Scientist: The target is an Ltp family lipoprotein from Bacillota: MEKFKNSIPPKNPVEKKAFYKKWWFWLIVVFIIIGVAGDGGNSENIENKEDNKTIEETKQNDEQIKEEPSIPAEYRSALNKAQSYSDLMHMSKVGIYDQLTSEYGEQFSAEAAQYAIDNVTADWNANALEKAKSYQEDMSMSPNAIYDQLISEYGEQFTPEEAQYAIDNLPQ

The starting minibinder is: SDDDKEERKKAIKALVKEIFFLSIQTSQQIKGILSLLAAVIAEGDEDAPEVAAILRSLIEEAKIEYKKKKRKLIQKILALA

Structure prediction before any mutation:
């Protein structure tokens, strides 16, 4: 009577094989990486990354510089950028720090970026509110969805307190 | 002129929307890979560590690509502001 409950016919998984050894698992991984919307007709390509494996210590390390930070033009430049990110884009404190230090962003040292966020003139609650207004008006998002986007590590990275302030002050 | 300022504001809003979409896309990609990683660890056979290492590398690549694309969009916004 119960021999009919083996309804995983379909896949007929090779019982002993872990699911991630199957070729379709890696197609799912590639699909996630390329983006799920519309799938865009992507071509699978393992852009060989081992070309970067030649980092056989090109050794142009930065240790040749004494780690003695001073108040250089770099710190001033980082502060100016932080001010622009706050004034023009209403970014969060953490978001600005990440933008300043990122290898693919502004590439400031951690010390310069810390100086910048310590000295920038910003109202972080007001920045969160401006972002929330933009999400509400331009993307028709609910307050709960806006809150989640404001605090998300891959979103705006505001604190929960700043995000709550923003939600509490959204136009009705 | 007023029309030029309005065009710039529209362009900036469009770029801000692109950054938002990029953020959502990246978050969903990483969430998806994390779910697969959790399942690989739970299966736990002899190859699980190697598959997990690949999945973790893909998460790092997604983060890198996100930062790279975000930087470009932010630069465009600064140029218009």
């Amino acid at each position: 009577m119960e021999k009919f409950k083996n309804s995983i016919p379909p896949k007929n998984p090779v019982e002993k094989k872990a699911f991630y050894k199957k070729w379709w698992f890696w197609l799912i991984v590639v699909f996630i990486i390329i983006g799920v919307a519309g799938d865009g007709g992507n071509s699978e390509n393992i852009e060989n990354k081992e070309d970067n494996k030649t980092i056989e210590e090109t050794k142009q390390n930065d240790e040749q510089i004494k780690e003695e930070p001073s108040i250089p033009a770099e710190y001033r430049s980082a502060l100016n950028k932080a001010q622009s990110y706050s004034d023009l884009m209403h970014m969060s404190k953490v978001g600005i720090y990440d933008q300043l230090t990122s290898e693919y962003g502004e590439q400031f040292s951690a010390e310069a970026a810390q100086y910048a966020i310590d000295n920038v003139t910003a109202d972080w609650n007001a920045n969160a509110l401006e972002k929330a207004k933009s999400y509400q008006e331009d993307m028709s998002m609910s307050p709960n969805a806006i809150y989640d986007q404001l605090i998300s590590e891959y979103g705006e990275q505001f604190t929960p307190e700043e995000a709550q302030y923003a939600i509490d002050n959204l136009p009705q | 002129s007023d029309d030029d300022k309005e065009e710039r504001k529209k362009a900036i809003k469009a770029l801000v929307k692109e950054i938002f979409f990029l953020s959502i896309q990246t978050s969903q990609q990483i969430k998806g890979i994390l779910s697969l990683l959790a399942a690989v660890i739970a299966e736990g056979d002899e190859d699980a560590p190697e598959v997990a290492a690949i999945l973790r590398s893909l998460i790092e690549e997604a983060k890198i690509e996100y930062k790279k694309k975000k930087r470009k969009l932010i630069q465009k916004i600064l140029a218009l502001a």

All structures and binding outcomes here are predictions, with no experiment behind them.

Binder T26, in helix 1, only grazes target Y154. If you tried T26F, what outcome for binding would you anticipate?

Colleague: A predicted improvement. F26 rests against target Y154, although binder R71 loses contact with target G105. A nonpolar side chain probably suits the tyrosine ring better than threonine's hydroxyl does. T26F joins the parent sequence.

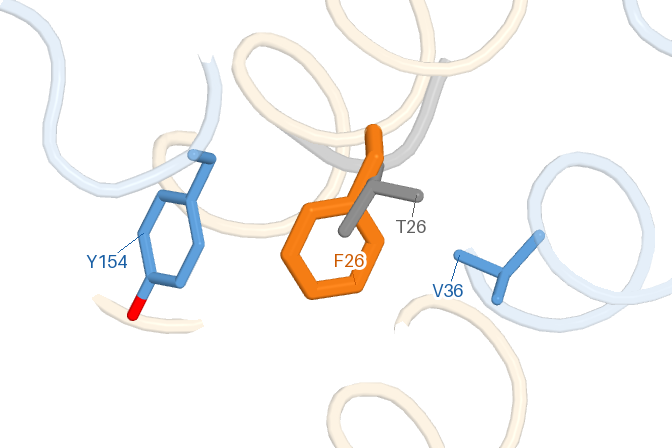
T26F near target V36 and Y154, with the old binder laid onto the new pose, the old side chain gray, the new one orange and target residues blue. The close-ups each come from a single predicted structure, whose polar contacts are dashed; the text counts only contacts that most of the models share.

Scientist: Binder F20, in helix 1, lies against target S134, Y135 and M139. Does the binder bind better with F20D?

Colleague: No, predicted binding is about the same. D20 keeps target Y135 and forms a salt bridge with K131, but sits near the like-charged E156. Elsewhere, binder S27 and R71 gain hydrogen bonds while Y66 loses its hold on target Y154. The gains and losses may cancel, and the parent sequence stays.

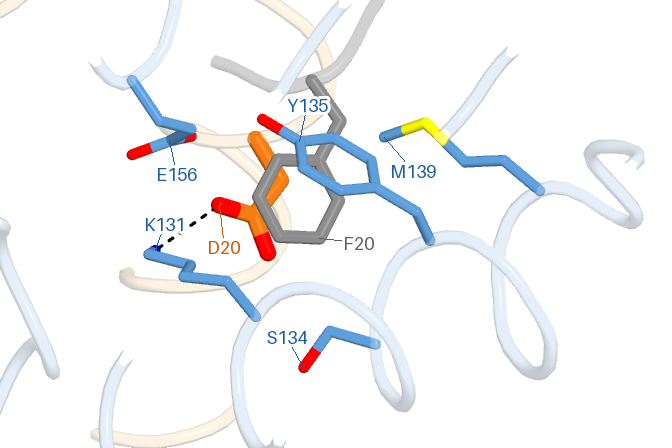
F20D with target K131, S134, Y135, M139 and E156.

Scientist: Binder S27, in helix 1, brushes target S152 and Y154. Should the S27Y candidate be considered a downgrade from the parent sequence?

Colleague: No, it is predicted to be a lateral move. Y27 finds no lasting partner, so its ring seems to add little, though binder K13 now reaches target D138. The parent sequence keeps serine.

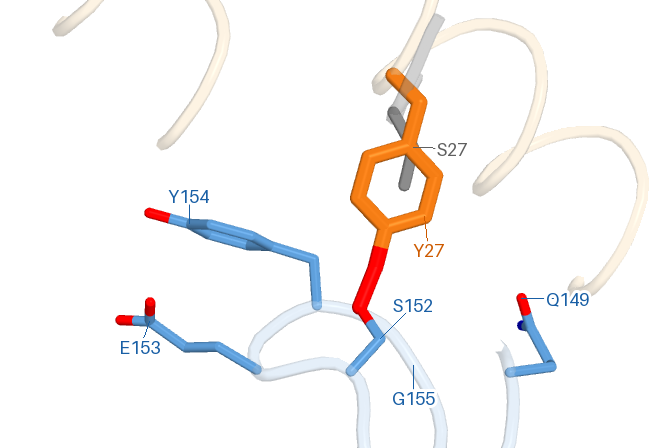
S27Y with target Q149, S152, E153, Y154 and G155.

Scientist: Binder K70, in helix 2, hydrogen-bonds to the backbone of target G155. Evaluate the effect of K70H on affinity.

Colleague: Predicted affinity falls sharply. The candidate cannot be placed reliably on the target, so its contacts are unknown. Histidine may be too short to reach the loop backbone as lysine's flexible chain does. K70 stays.

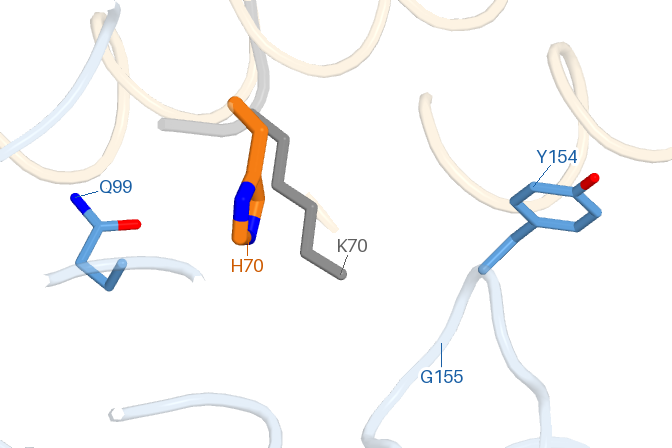
K70H laid onto the earlier design's pose, with target Q99, Y154 and G155.

Scientist: Binder I24, in helix 1, touches target M141. Does I24M reduce affinity?

Colleague: No, modelled affinity seems steady. M24 makes no consistent contact with the target, which suggests that isoleucine's contact contributes little. The edit is not carried forward.

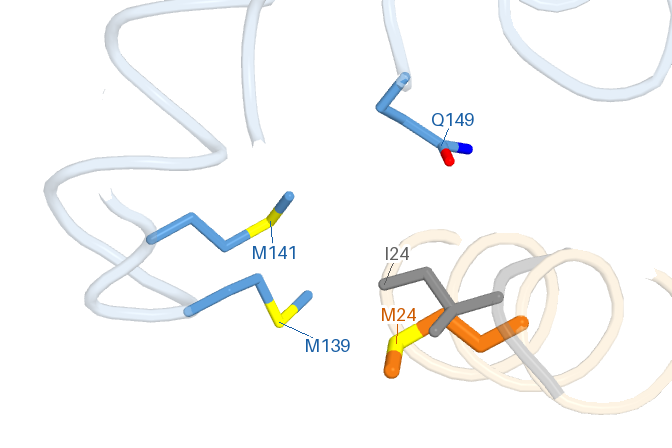
I24M with target M139, M141 and Q149.

Scientist: What would you anticipate from I24W, at that same position beside target M141?

Colleague: A large predicted decline. W24 contacts target M139 and M141, but the binder shifts. Despite new contacts elsewhere, binder F20 loses target Y135 and M139, and binder S23 loses its hydrogen bond to target Q149. The bulky indole probably pushes its neighbours out of place. I24 stays.

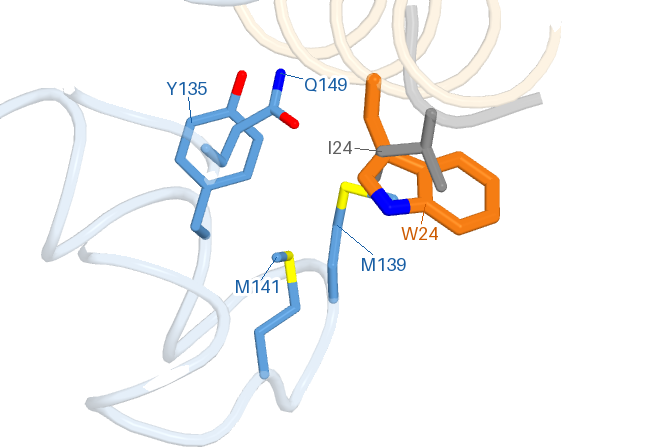
I24W with target Y135, M139, M141 and Q149.

Scientist: Binder A48, in helix 2, scarcely reaches target Y20. Does the binder bind better with A48L?

Colleague: No, computed binding is about the same. L48 has no stable target contact, and binder Q29 loses its packing against target I32. The added bulk apparently finds nothing to fill, and alanine stays.

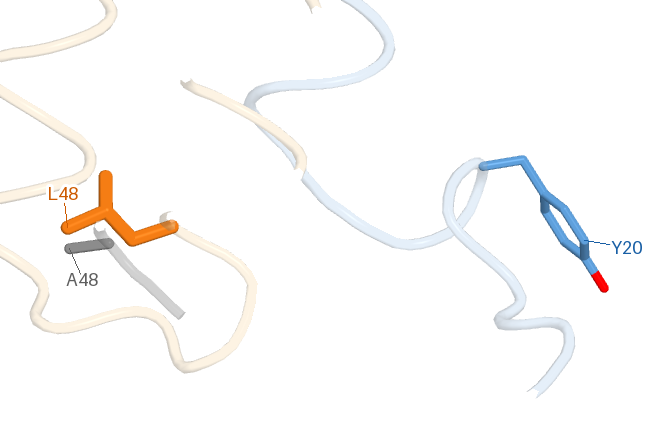
A48L with target Y20.

Scientist: Is A48M, replacing that same alanine at the edge of target Y20, a downgrade?

Colleague: No, essentially a lateral move in the predictions. M48 also just skims target Y20, while binder K13 picks up target D138. Even a flexible side chain seems to gain little here, so the parent sequence is unchanged.

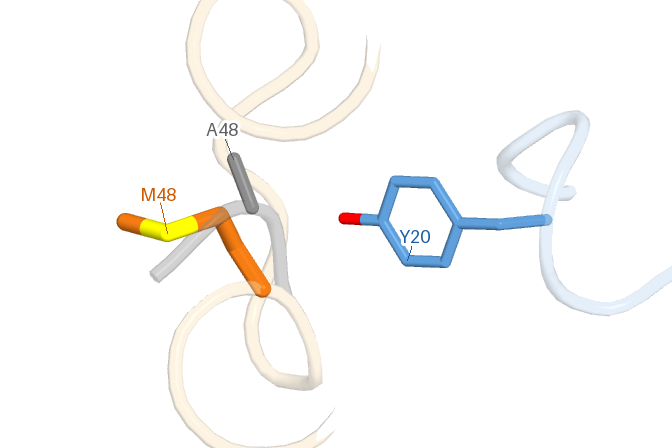
A48M with target Y20.

Scientist: Binder R71, in helix 2, lies along target D98, Q99, S102 and Y104. It forms a salt bridge with D98 and hydrogen-bonds to Q99 through both side chain and backbone. Evaluate R71F.

Colleague: No discernible effect on predicted affinity. F71 keeps all four packing partners and the backbone hydrogen bond, while giving up the salt bridge and side-chain hydrogen bond. Covering this surface may matter more than charge. The parent sequence keeps R71.

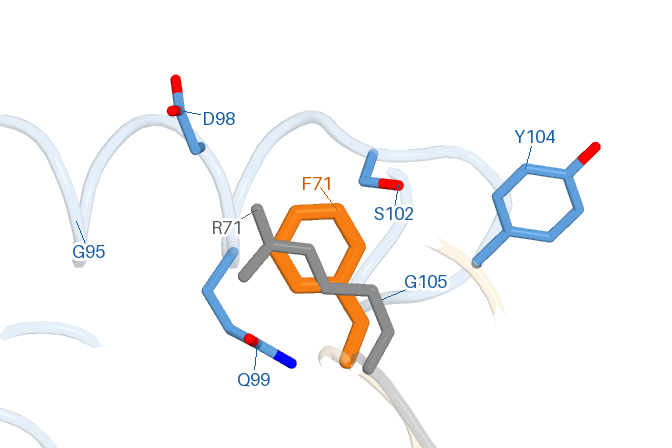
R71F with target G95, D98, Q99, S102, Y104 and G105.

Scientist: Back in helix 1, binder F26 rests against target Y154. Does F26V reduce affinity?

Colleague: No, predicted affinity increases. V26 still meets target Y154, so the contacts alone don't explain the gain. Valine has threonine's shape with a methyl replacing the hydroxyl, and may offer a nonpolar surface that fits more easily than a phenyl ring. V26 enters the parent sequence.

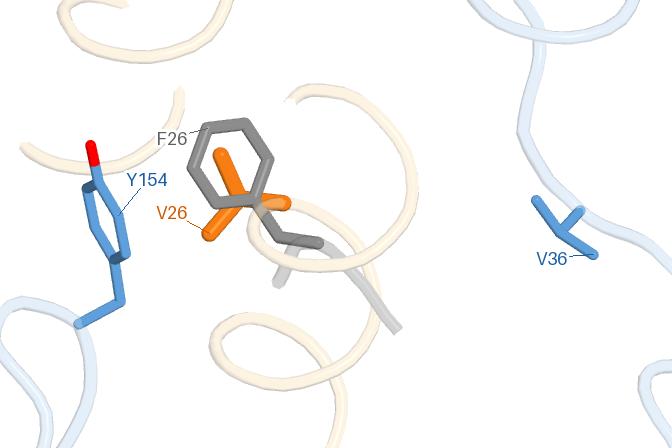
F26V with target V36 and Y154.

Scientist: Binder E43, late in helix 1, contacts target A18, F19 and Y20. What would you anticipate from E43N?

Colleague: Essentially no predicted change. N43 touches target K17 and Y20 and hydrogen-bonds to the K17 backbone. Binder Q29 gains target V36, while binder D45 loses its backbone hydrogen bond to target Y20. It looks like an even trade, and E43 stays.

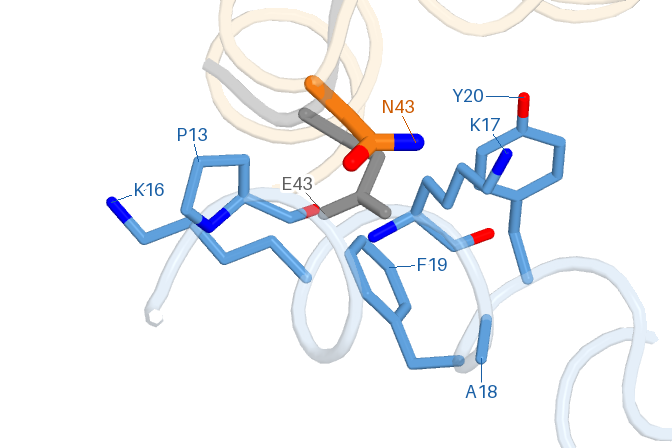
E43N with target P13, K16, K17, A18, F19 and Y20.

Scientist: Binder I33, in helix 1, nestles against the target's I32 and I33. Is binding better with I33L?

Colleague: No, it is expected to be about the same. Leucine keeps both partners, although binder D45 loses its backbone hydrogen bond to target Y20. This hydrophobic patch seems to accept either isomer. The parent sequence keeps isoleucine.

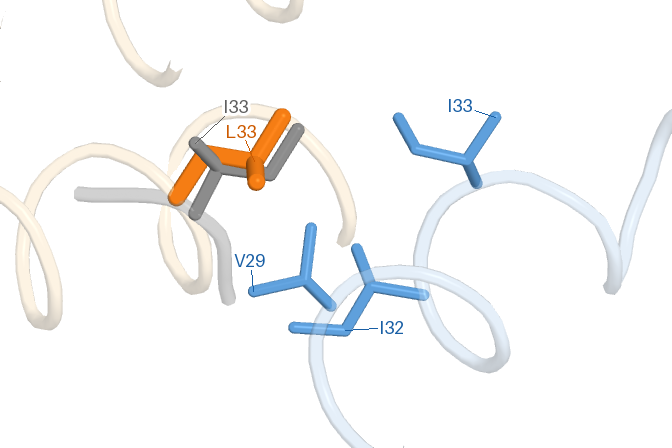
I33L with target V29, I32 and I33.

Scientist: Binder R71, in helix 2, still covers target D98, Q99, S102 and Y104 and hydrogen-bonds to Q99. Should R71N be considered a downgrade?

Colleague: Yes, a predicted downgrade. N71 hydrogen-bonds to target Q99 and the Y104 backbone, but packs only against Y104 and G105. Despite some gains elsewhere, binder K70 loses its bond to target G155, and binder L55 and I74 lose target V29 and M91, respectively. Since phenylalanine is tolerated, asparagine is probably too small to span this surface. R71 stays.

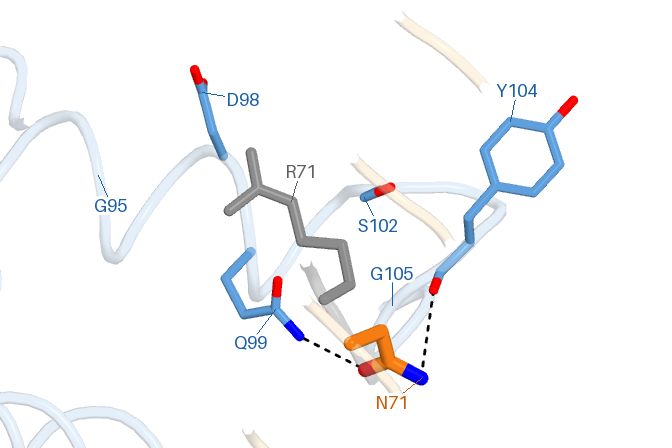
R71N with target G95, D98, Q99, S102, Y104 and G105.

Scientist: With V26 in the parent sequence, binder F20 in helix 1 contacts target Y135, M139, M141 and Q149. Evaluate F20D in this setting.

Colleague: Predicted affinity decreases. D20 again pairs with target K131, touches Y135 and sits near E156, but now the binder shifts. Some neighbouring contacts form, while binder V26 loses target Y154 and binder K13 loses its salt bridge to target D138. Because the same edit is neutral alongside F26, the cost of losing the ring may depend on how well the rest of the interface compensates. F20 stays.

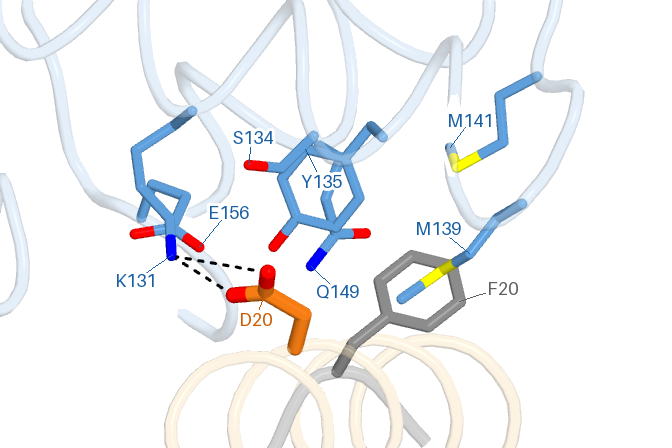
F20D with target K131, S134, Y135, M139, M141, Q149 and E156.

Scientist: Binder A48, in helix 2, now hydrogen-bonds through its backbone to target Y20. Does A48Y reduce affinity?

Colleague: No, computed affinity seems steady. Y48 keeps that bond and adds packing against target Y20 without evident benefit, which suggests the side chain matters little here. The edit is not kept.

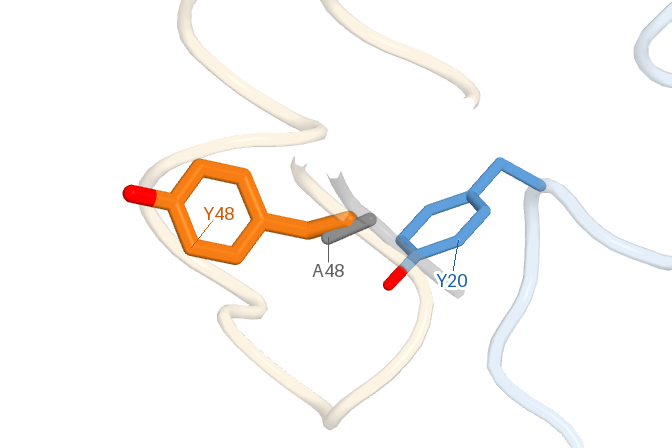
A48Y with target Y20.

Scientist: Which candidate is best overall?

Colleague: The one from F26V, which differs from the start only by T26V. It ranks far above the start, with a confidently predicted interface: SDDDKEERKKAIKALVKEIFFLSIQVSQQIKGILSLLAAVIAEGDEDAPEVAAILRSLIEEAKIEYKKKKRKLIQKILALA

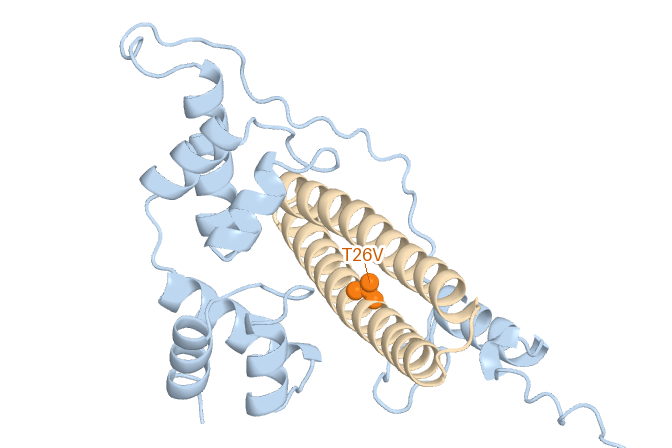
The final complex, with the target pale blue, the binder pale orange and the T26V side chain as orange spheres.

Scientist: What does this target want from a binder?

Colleague: The predictions favor a compact nonpolar residue at binder position 26 against target Y154, with valine ahead of phenylalanine and both ahead of threonine. They also favor lysine at 70, reaching the target G155 backbone, and a large side chain at 71, arginine or phenylalanine, across target D98, Q99, S102 and Y104. Phenylalanine at 20 is the safer choice beside target Y135 and M139.

Hydrophobic contacts extend the modelled interface. Binder position 33 takes isoleucine or leucine against target I32 and I33. Binder L36 and V40 cover target F19, Y20, F25 and V29, and binder I74 and L78 cover target Y85 and M89, though no edit tests those four positions.

The edits tried at binder positions 27, 43 and 48 make little predicted difference. The predictions argue most strongly against histidine at 70 and tryptophan at 24, where isoleucine or methionine fits. They also disfavor asparagine at 71 and, alongside V26, aspartate at 20.